Side-chain substitutions in a minibinder against 6-carboxy-5,6,7,8-tetrahydropterin synthase

The target is 6-carboxy-5,6,7,8-tetrahydropterin synthase from Candidatus Hadarchaeia.

Target sequence: MLIEFTKGLGFSASHFIIGHKKCEHLHGHNWRVGVTVEGEPDERGLVVDFFDLESFLKSLCDSYDHRLLLPENNSSLKRLLEGESTRISVHGREFEFPSEDVVWLPVVNTTVEEFARVIADEMLRNLLPYPNVRRITVWVEESPGQSATEKRQVKA

Starting binder sequence: GMSPEEKLKEFERTLREVERLFRKFKRQVPRMKNKKFARKQVRVIRKHIREQKKVKNLEGIRRILKMIQSILAQ

In silico complex, binder last:
Amino acid sequence: MLIEFTKGLGFSASHFIIGHKKCEHLHGHNWRVGVTVEGEPDERGLVVDFFDLESFLKSLCDSYDHRLLLPENNSSLKRLLEGESTRISVHGREFEFPSEDVVWLPVVNTTVEEFARVIADEMLRNLLPYPNVRRITVWVEESPGQSATEKRQVKA
Amino acid sequence: GMSPEEKLKEFERTLREVERLFRKFKRQVPRMKNKKFARKQVRVIRKHIREQKKVKNLEGIRRILKMIQSILAQ
């Protein structure tokens, strides 16, 4: 059985894509996020607790919302200062932000594909207690028609 | 497969490890980057532990163990 959850969840965040001609300039999107859960209903007719599913996904989105997303694992990004301010250099360009405005993601670049991967890994982890979940699919949309999809299997 | 007796012994062993790691996770929550998310994880884990303790479900308690281990490995 396939259960789709697309209740308009998302976040407003800034980023740049290091090594991309246009997208290397600081900019942002209203990102949209959806999740599909595949599994069998239990004796109560539930595959997953939708409140828990919504709560985890919303909490992830809220943690990215109104933030600058930076790629922790990018080799061209130099961290010049870390404290109350975060100062970085990318290809000779310097940026400084309040550290509370910055979210570091364990990714090589802040692309829609990497967001889909990070969100999928986190959702899978938090759905492990649900015995009837077999697969999840996370969908992330950067703008209308520009999206990435990531699947995760729950091993038996 | 395991006998019912073997499953119960393994359940109790696994539950002790789950409870130990859950206490470790709870102690880390005040220092985590996303405290609100971590607090939701705590509530959900506590709920599932209670459910599996009622029925002594070995597979269920093993799933909780896997979740907590994954959280702590981050």

Every structure and every verdict on binding here comes from a computed prediction of the interface, not from a measurement.

1. With the starting design as the reference, what does R63K do in the binder's third helix? Result: Predicted affinity is lower, and the reference stands. R63 lies against target L128, P129 and P131, whereas the lysine candidate cannot be placed reliably on the target. Both side chains are positive, so arginine's broad, flat tip may matter more here than charge alone.

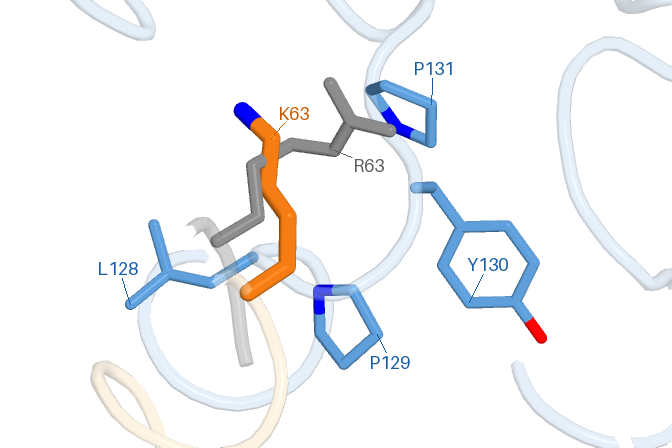
R63K beside target L128, P129, Y130 and P131, with the old side chain gray, the new one orange and the target's residues blue. Only one of the repeated predictions is pictured each time, with dashes for its possible hydrogen bonds; the discussion ignores those that don't recur across predictions.

2. What happens with I71Q, farther along the same helix? Result: The predicted effect is negative, so I71 stays. Isoleucine rests against target R125, and with glutamine the binding geometry is uncertain. A nonpolar side chain probably suits the hydrocarbon stretch of that arginine better than an amide does.

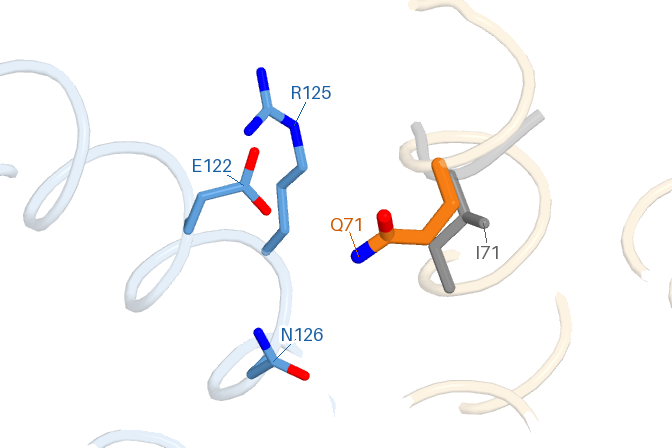
I71Q with target E122, R125 and N126.

3. How does F37L fare in the binder's second helix? Result: Predicted affinity is much higher, and this candidate becomes the reference. Phenylalanine touches target F56, S59, L60, E122 and N126, while leucine keeps only F56 and S59. Nearby, binder N34 gains a hydrogen bond to the backbone of target S59, and binder K40 gains packing and a salt bridge with target D52. The smaller hydrophobic side chain may let the helix settle so that its neighbors can engage.

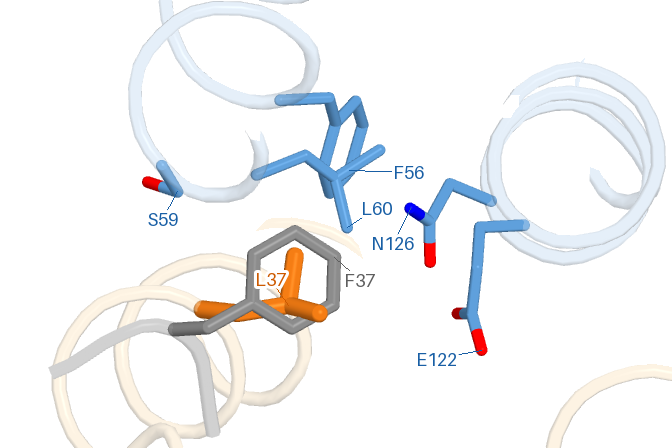
F37L among target F56, S59, L60, E122 and N126.

4. With L37 in place, what follows from R63V in the third helix? Result: It is predicted to be severely damaging and is set aside. The reference's arginine reaches target L128 and P131, but the candidate has no dependable bound arrangement. Valine may be too short to cover this patch.

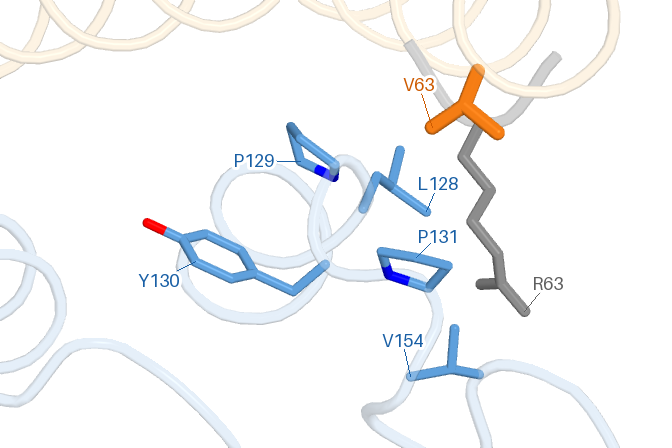
R63V near target L128, P129, Y130, P131 and V154.

5. What if the third helix takes K66G and M67V together? Result: The predicted effect is strongly negative, and neither is kept. Binder K66 only grazes target L128 and K155, while M67 nestles against target R125, N126, L128 and P129. The candidate's placement is too uncertain to show new contacts. Glycine could loosen the helix and valine lacks methionine's reach, but their effects cannot be separated.

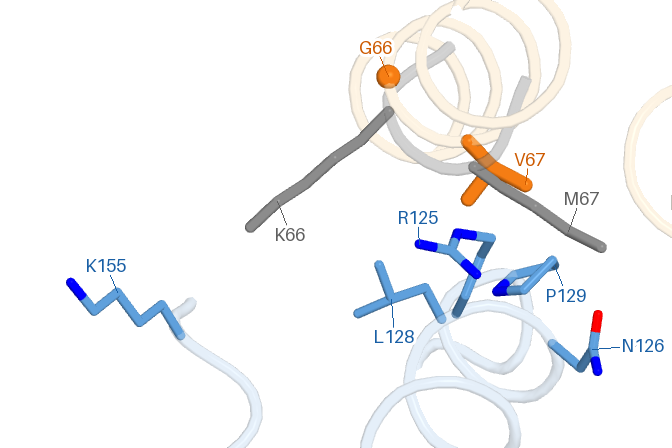
K66G and M67V with target R125, N126, L128, P129 and K155.

6. What is the effect of Q41F in the second helix? Result: Predicted affinity is far lower, so Q41 remains. Glutamine forms a hydrogen bond to target N126, which a phenylalanine side chain cannot do. No trustworthy complex emerges, so both the missing bond and crowding by the ring are only possible explanations.

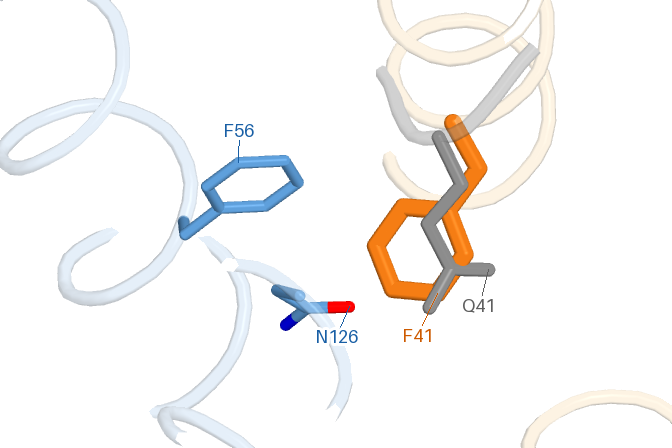
Q41F laid onto the earlier design's pose, beside target F56 and N126.

7. How do S70Y and I71W play out near the end of the third helix? Result: The pair is predicted to be highly damaging, and the reference is unchanged. Both original residues touch target R125, and serine also hydrogen-bonds to it. The candidate has no convincing position on the target. The large rings may crowd that arginine, although neither can be blamed individually.

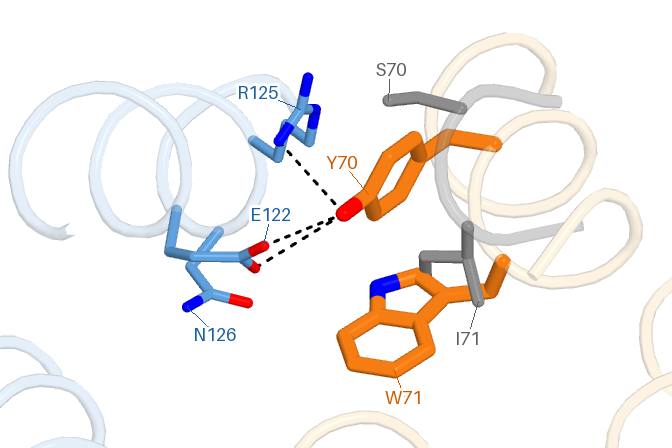
S70Y and I71W alongside target E122, R125 and N126.

8. What comes of combining H48F in the second helix with K66L in the third? Result: The predicted effect is positive, and both enter the reference. Phenylalanine meets target P129 and Y130 just as histidine does. Leucine retains lysine's glancing contact with target L128 but not with K155. A less polar ring may suit the proline and tyrosine surface, and leucine may support the helix, but the contacts do not reveal which substitution is responsible.

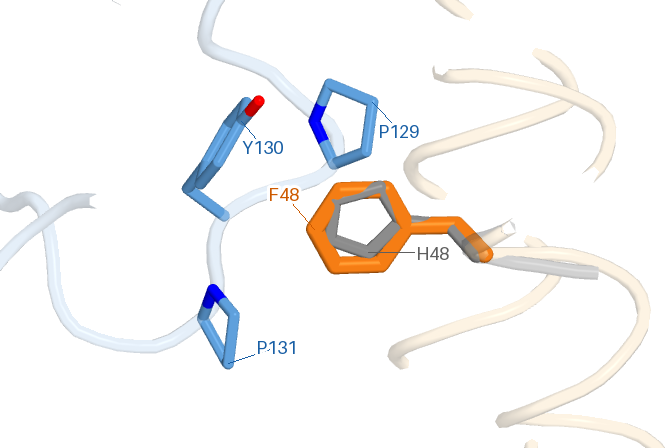
H48F with target P129, Y130 and P131.

9. How does this reference respond to L66P? Result: Predicted affinity is much lower, and L66 is retained. Leucine merely brushes target L128, yet the proline candidate cannot be positioned with confidence. The likely cause lies within the binder, since proline lacks the backbone hydrogen needed for regular bonding in the middle of a helix.

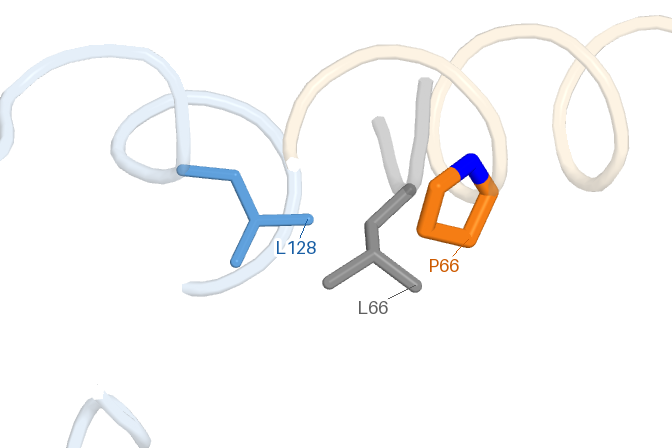
L66P beside target L128.

10. What does K40V do in the second helix? Result: It is predicted to be advantageous and joins the reference. Valine keeps lysine's packing against target S55 and F56 but gives up its contact and salt bridge with D52. Binder R43 now pairs with target D52, hydrogen-bonds to S55 and leans on F51. A compact nonpolar residue, with a neighbor taking over the charge pairing, seems to outweigh the loss of contact between binder V44 and target Y130 and of the hydrogen bond from binder Q74 to target E122.

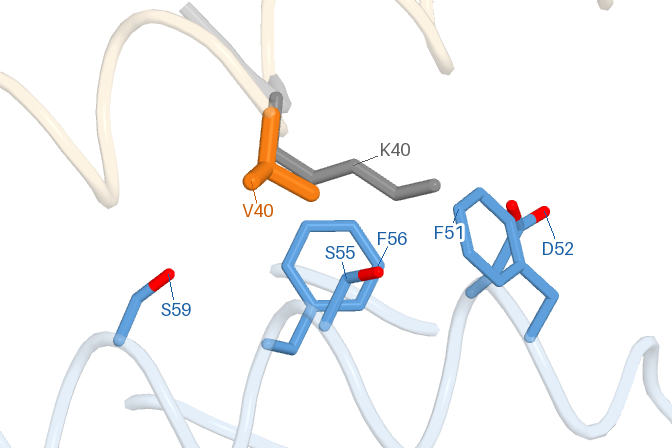
K40V among target F51, D52, S55, F56 and S59.

11. What about M67R in the third helix? Result: The predicted effect is strongly negative, so methionine stays. Arginine still touches target R125, N126 and P129, and adds hydrogen bonds to N126 and the R125 backbone, but loses L128. Elsewhere, binder K47 gains a hydrogen bond to target Y130, while binder N34, Q41 and S70 lose theirs to target S63, E122 and R125, respectively. Placing a charge in this partly nonpolar site may shift the whole interface, at a cost the new bonds do not repay.

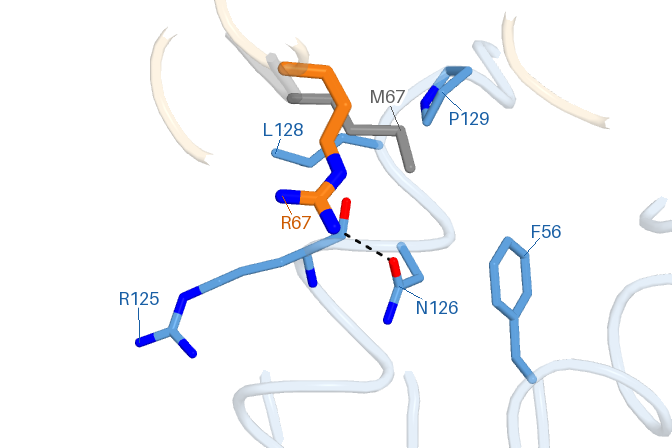
M67R with target F56, R125, N126, L128 and P129.

12. How does R63V behave now that the reference also carries V40, F48 and L66? Result: Predicted affinity is lower, though by less than in candidate 4, and R63 is kept. Arginine spans target L128, P129 and P131, whereas valine reaches only L128, which binder M67 no longer touches. Binder V44 regains target Y130, and binder Q74 regains its hydrogen bond to target E122. The lost proline contacts support the idea that this position needs arginine's reach and shape.

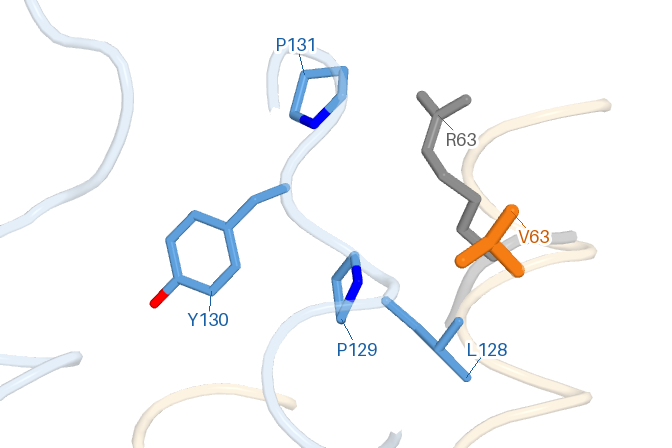
R63V beside target L128, P129, Y130 and P131.

13. What does Q74W change at the binder's C-terminus? Result: It is predicted to be damaging and is not carried forward. Glutamine lies against target R125, while tryptophan finds no lasting partner on the target. A large ring on a flexible end may simply have nowhere to settle.

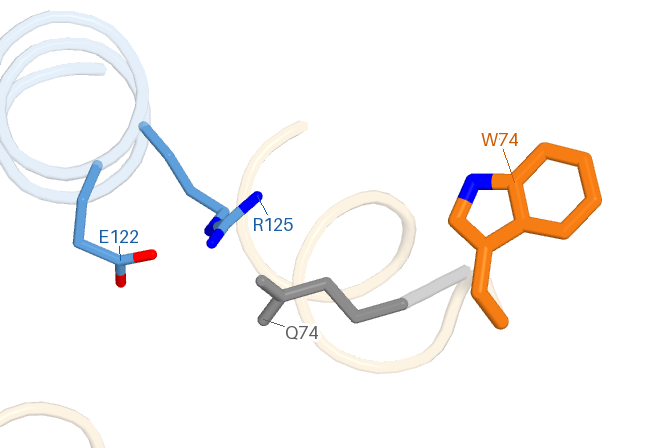
Q74W near target E122 and R125.

14. What happens when the second helix receives R43K and F48L? Result: The predicted effect is negative, and the reference holds. Lysine maintains none of arginine's contacts with target F51, D52 and S55, and leucine keeps target P129 but loses Y130. Other contacts rearrange: for example, binder L37 picks up target L60, while binder N34 loses its bond to the backbone of target S59. Either substitution could account for the decline.

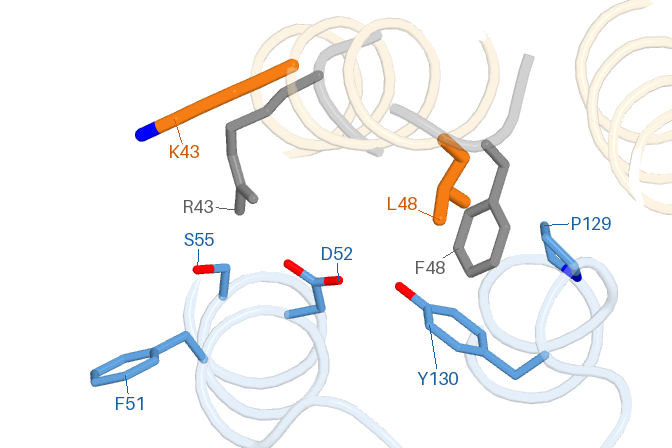
R43K and F48L with target F51, D52, S55, P129 and Y130.

15. How does E59S fare in the binder's third helix? Result: It is predicted to be tolerated, with essentially no change, and the reference keeps E59. Neither glutamate nor serine makes a consistent contact with the target, which probably explains the indifference.

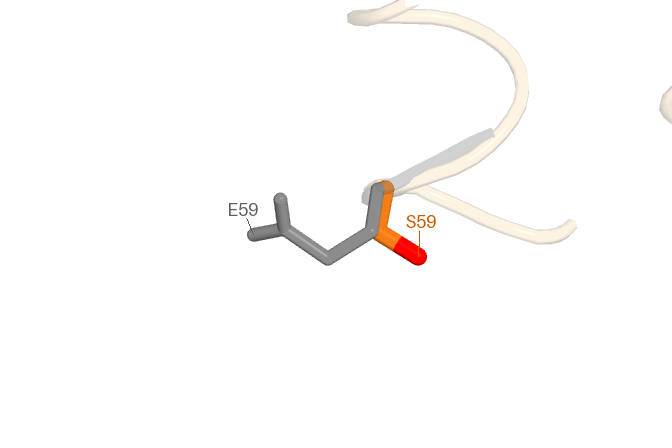
E59S on the binder, with no target residue close enough to be drawn.

16. What follows from K47R in the second helix together with M67Y in the third? Result: Predicted affinity is lower, and neither is adopted. Binder K47 forms salt bridges with target D49 and D52, while arginine keeps D52 and trades D49 for a hydrogen bond to Y130. Tyrosine retains methionine's packing partners and adds a hydrogen bond to target N126. Binder Q74 regains its bond to target E122, but binder N34 and Q41 lose theirs to target S63 and E122, and binder R63 leaves target L128. Those same bonds disappear with M67R, which suggests a disturbance from position 67 without isolating it.

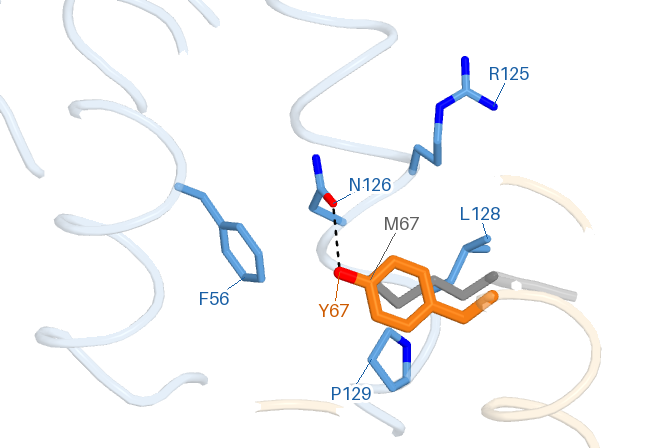
M67Y among target F56, R125, N126, L128 and P129.

The best design in the series is candidate 10, which carries F37L, K40V, H48F and K66L and has much higher predicted affinity than the start.

Final binder sequence: GMSPEEKLKEFERTLREVERLFRKFKRQVPRMKNKKLARVQVRVIRKFIREQKKVKNLEGIRRILLMIQSILAQ

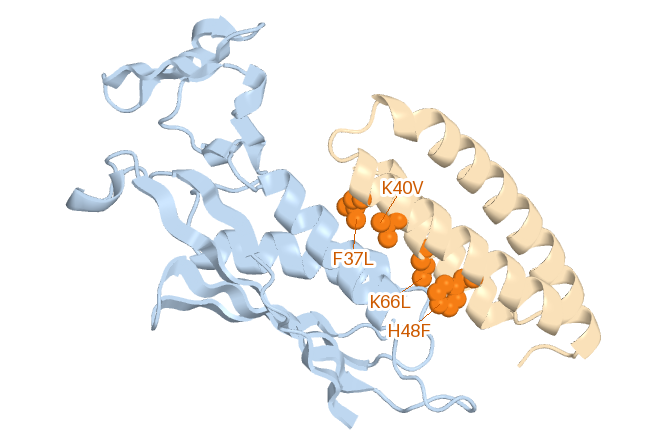
The whole final complex, with the target pale blue, the binder pale orange and the side chains that differ from the start as orange spheres.

What, then, does this target want from a binder? Along the binder's second helix, the predictions favor modest hydrophobic side chains, L37 and V40, against target F56. Polar partners surround them: binder R43 and K47 meet the acidic patch of target D49 and D52, and binder Q41 hydrogen-bonds to target E122 and N126. Binder N34 bonds to target S59 and S63, and binder K36 pairs with target D62, although neither position is varied. An aromatic ring at binder position 48 appears to suit target P129 and Y130, on the evidence of paired substitutions only.

Along the third helix, the predictions favor R63 reaching across target L128, P129 and P131, and flexible, uncharged M67 beside target N126 and L128. Binder S70, I71 and the terminal Q74 supply a small hydroxyl, a nonpolar surface and an amide around target R125. The predictions disfavor lysine or valine at binder position 63, arginine at 67, proline at 66, glutamine at 71, and bulky rings at 41 or around target R125. They favor side chains that leave their neighbors well placed, since a new hydrogen bond at one position can come with losses across the interface.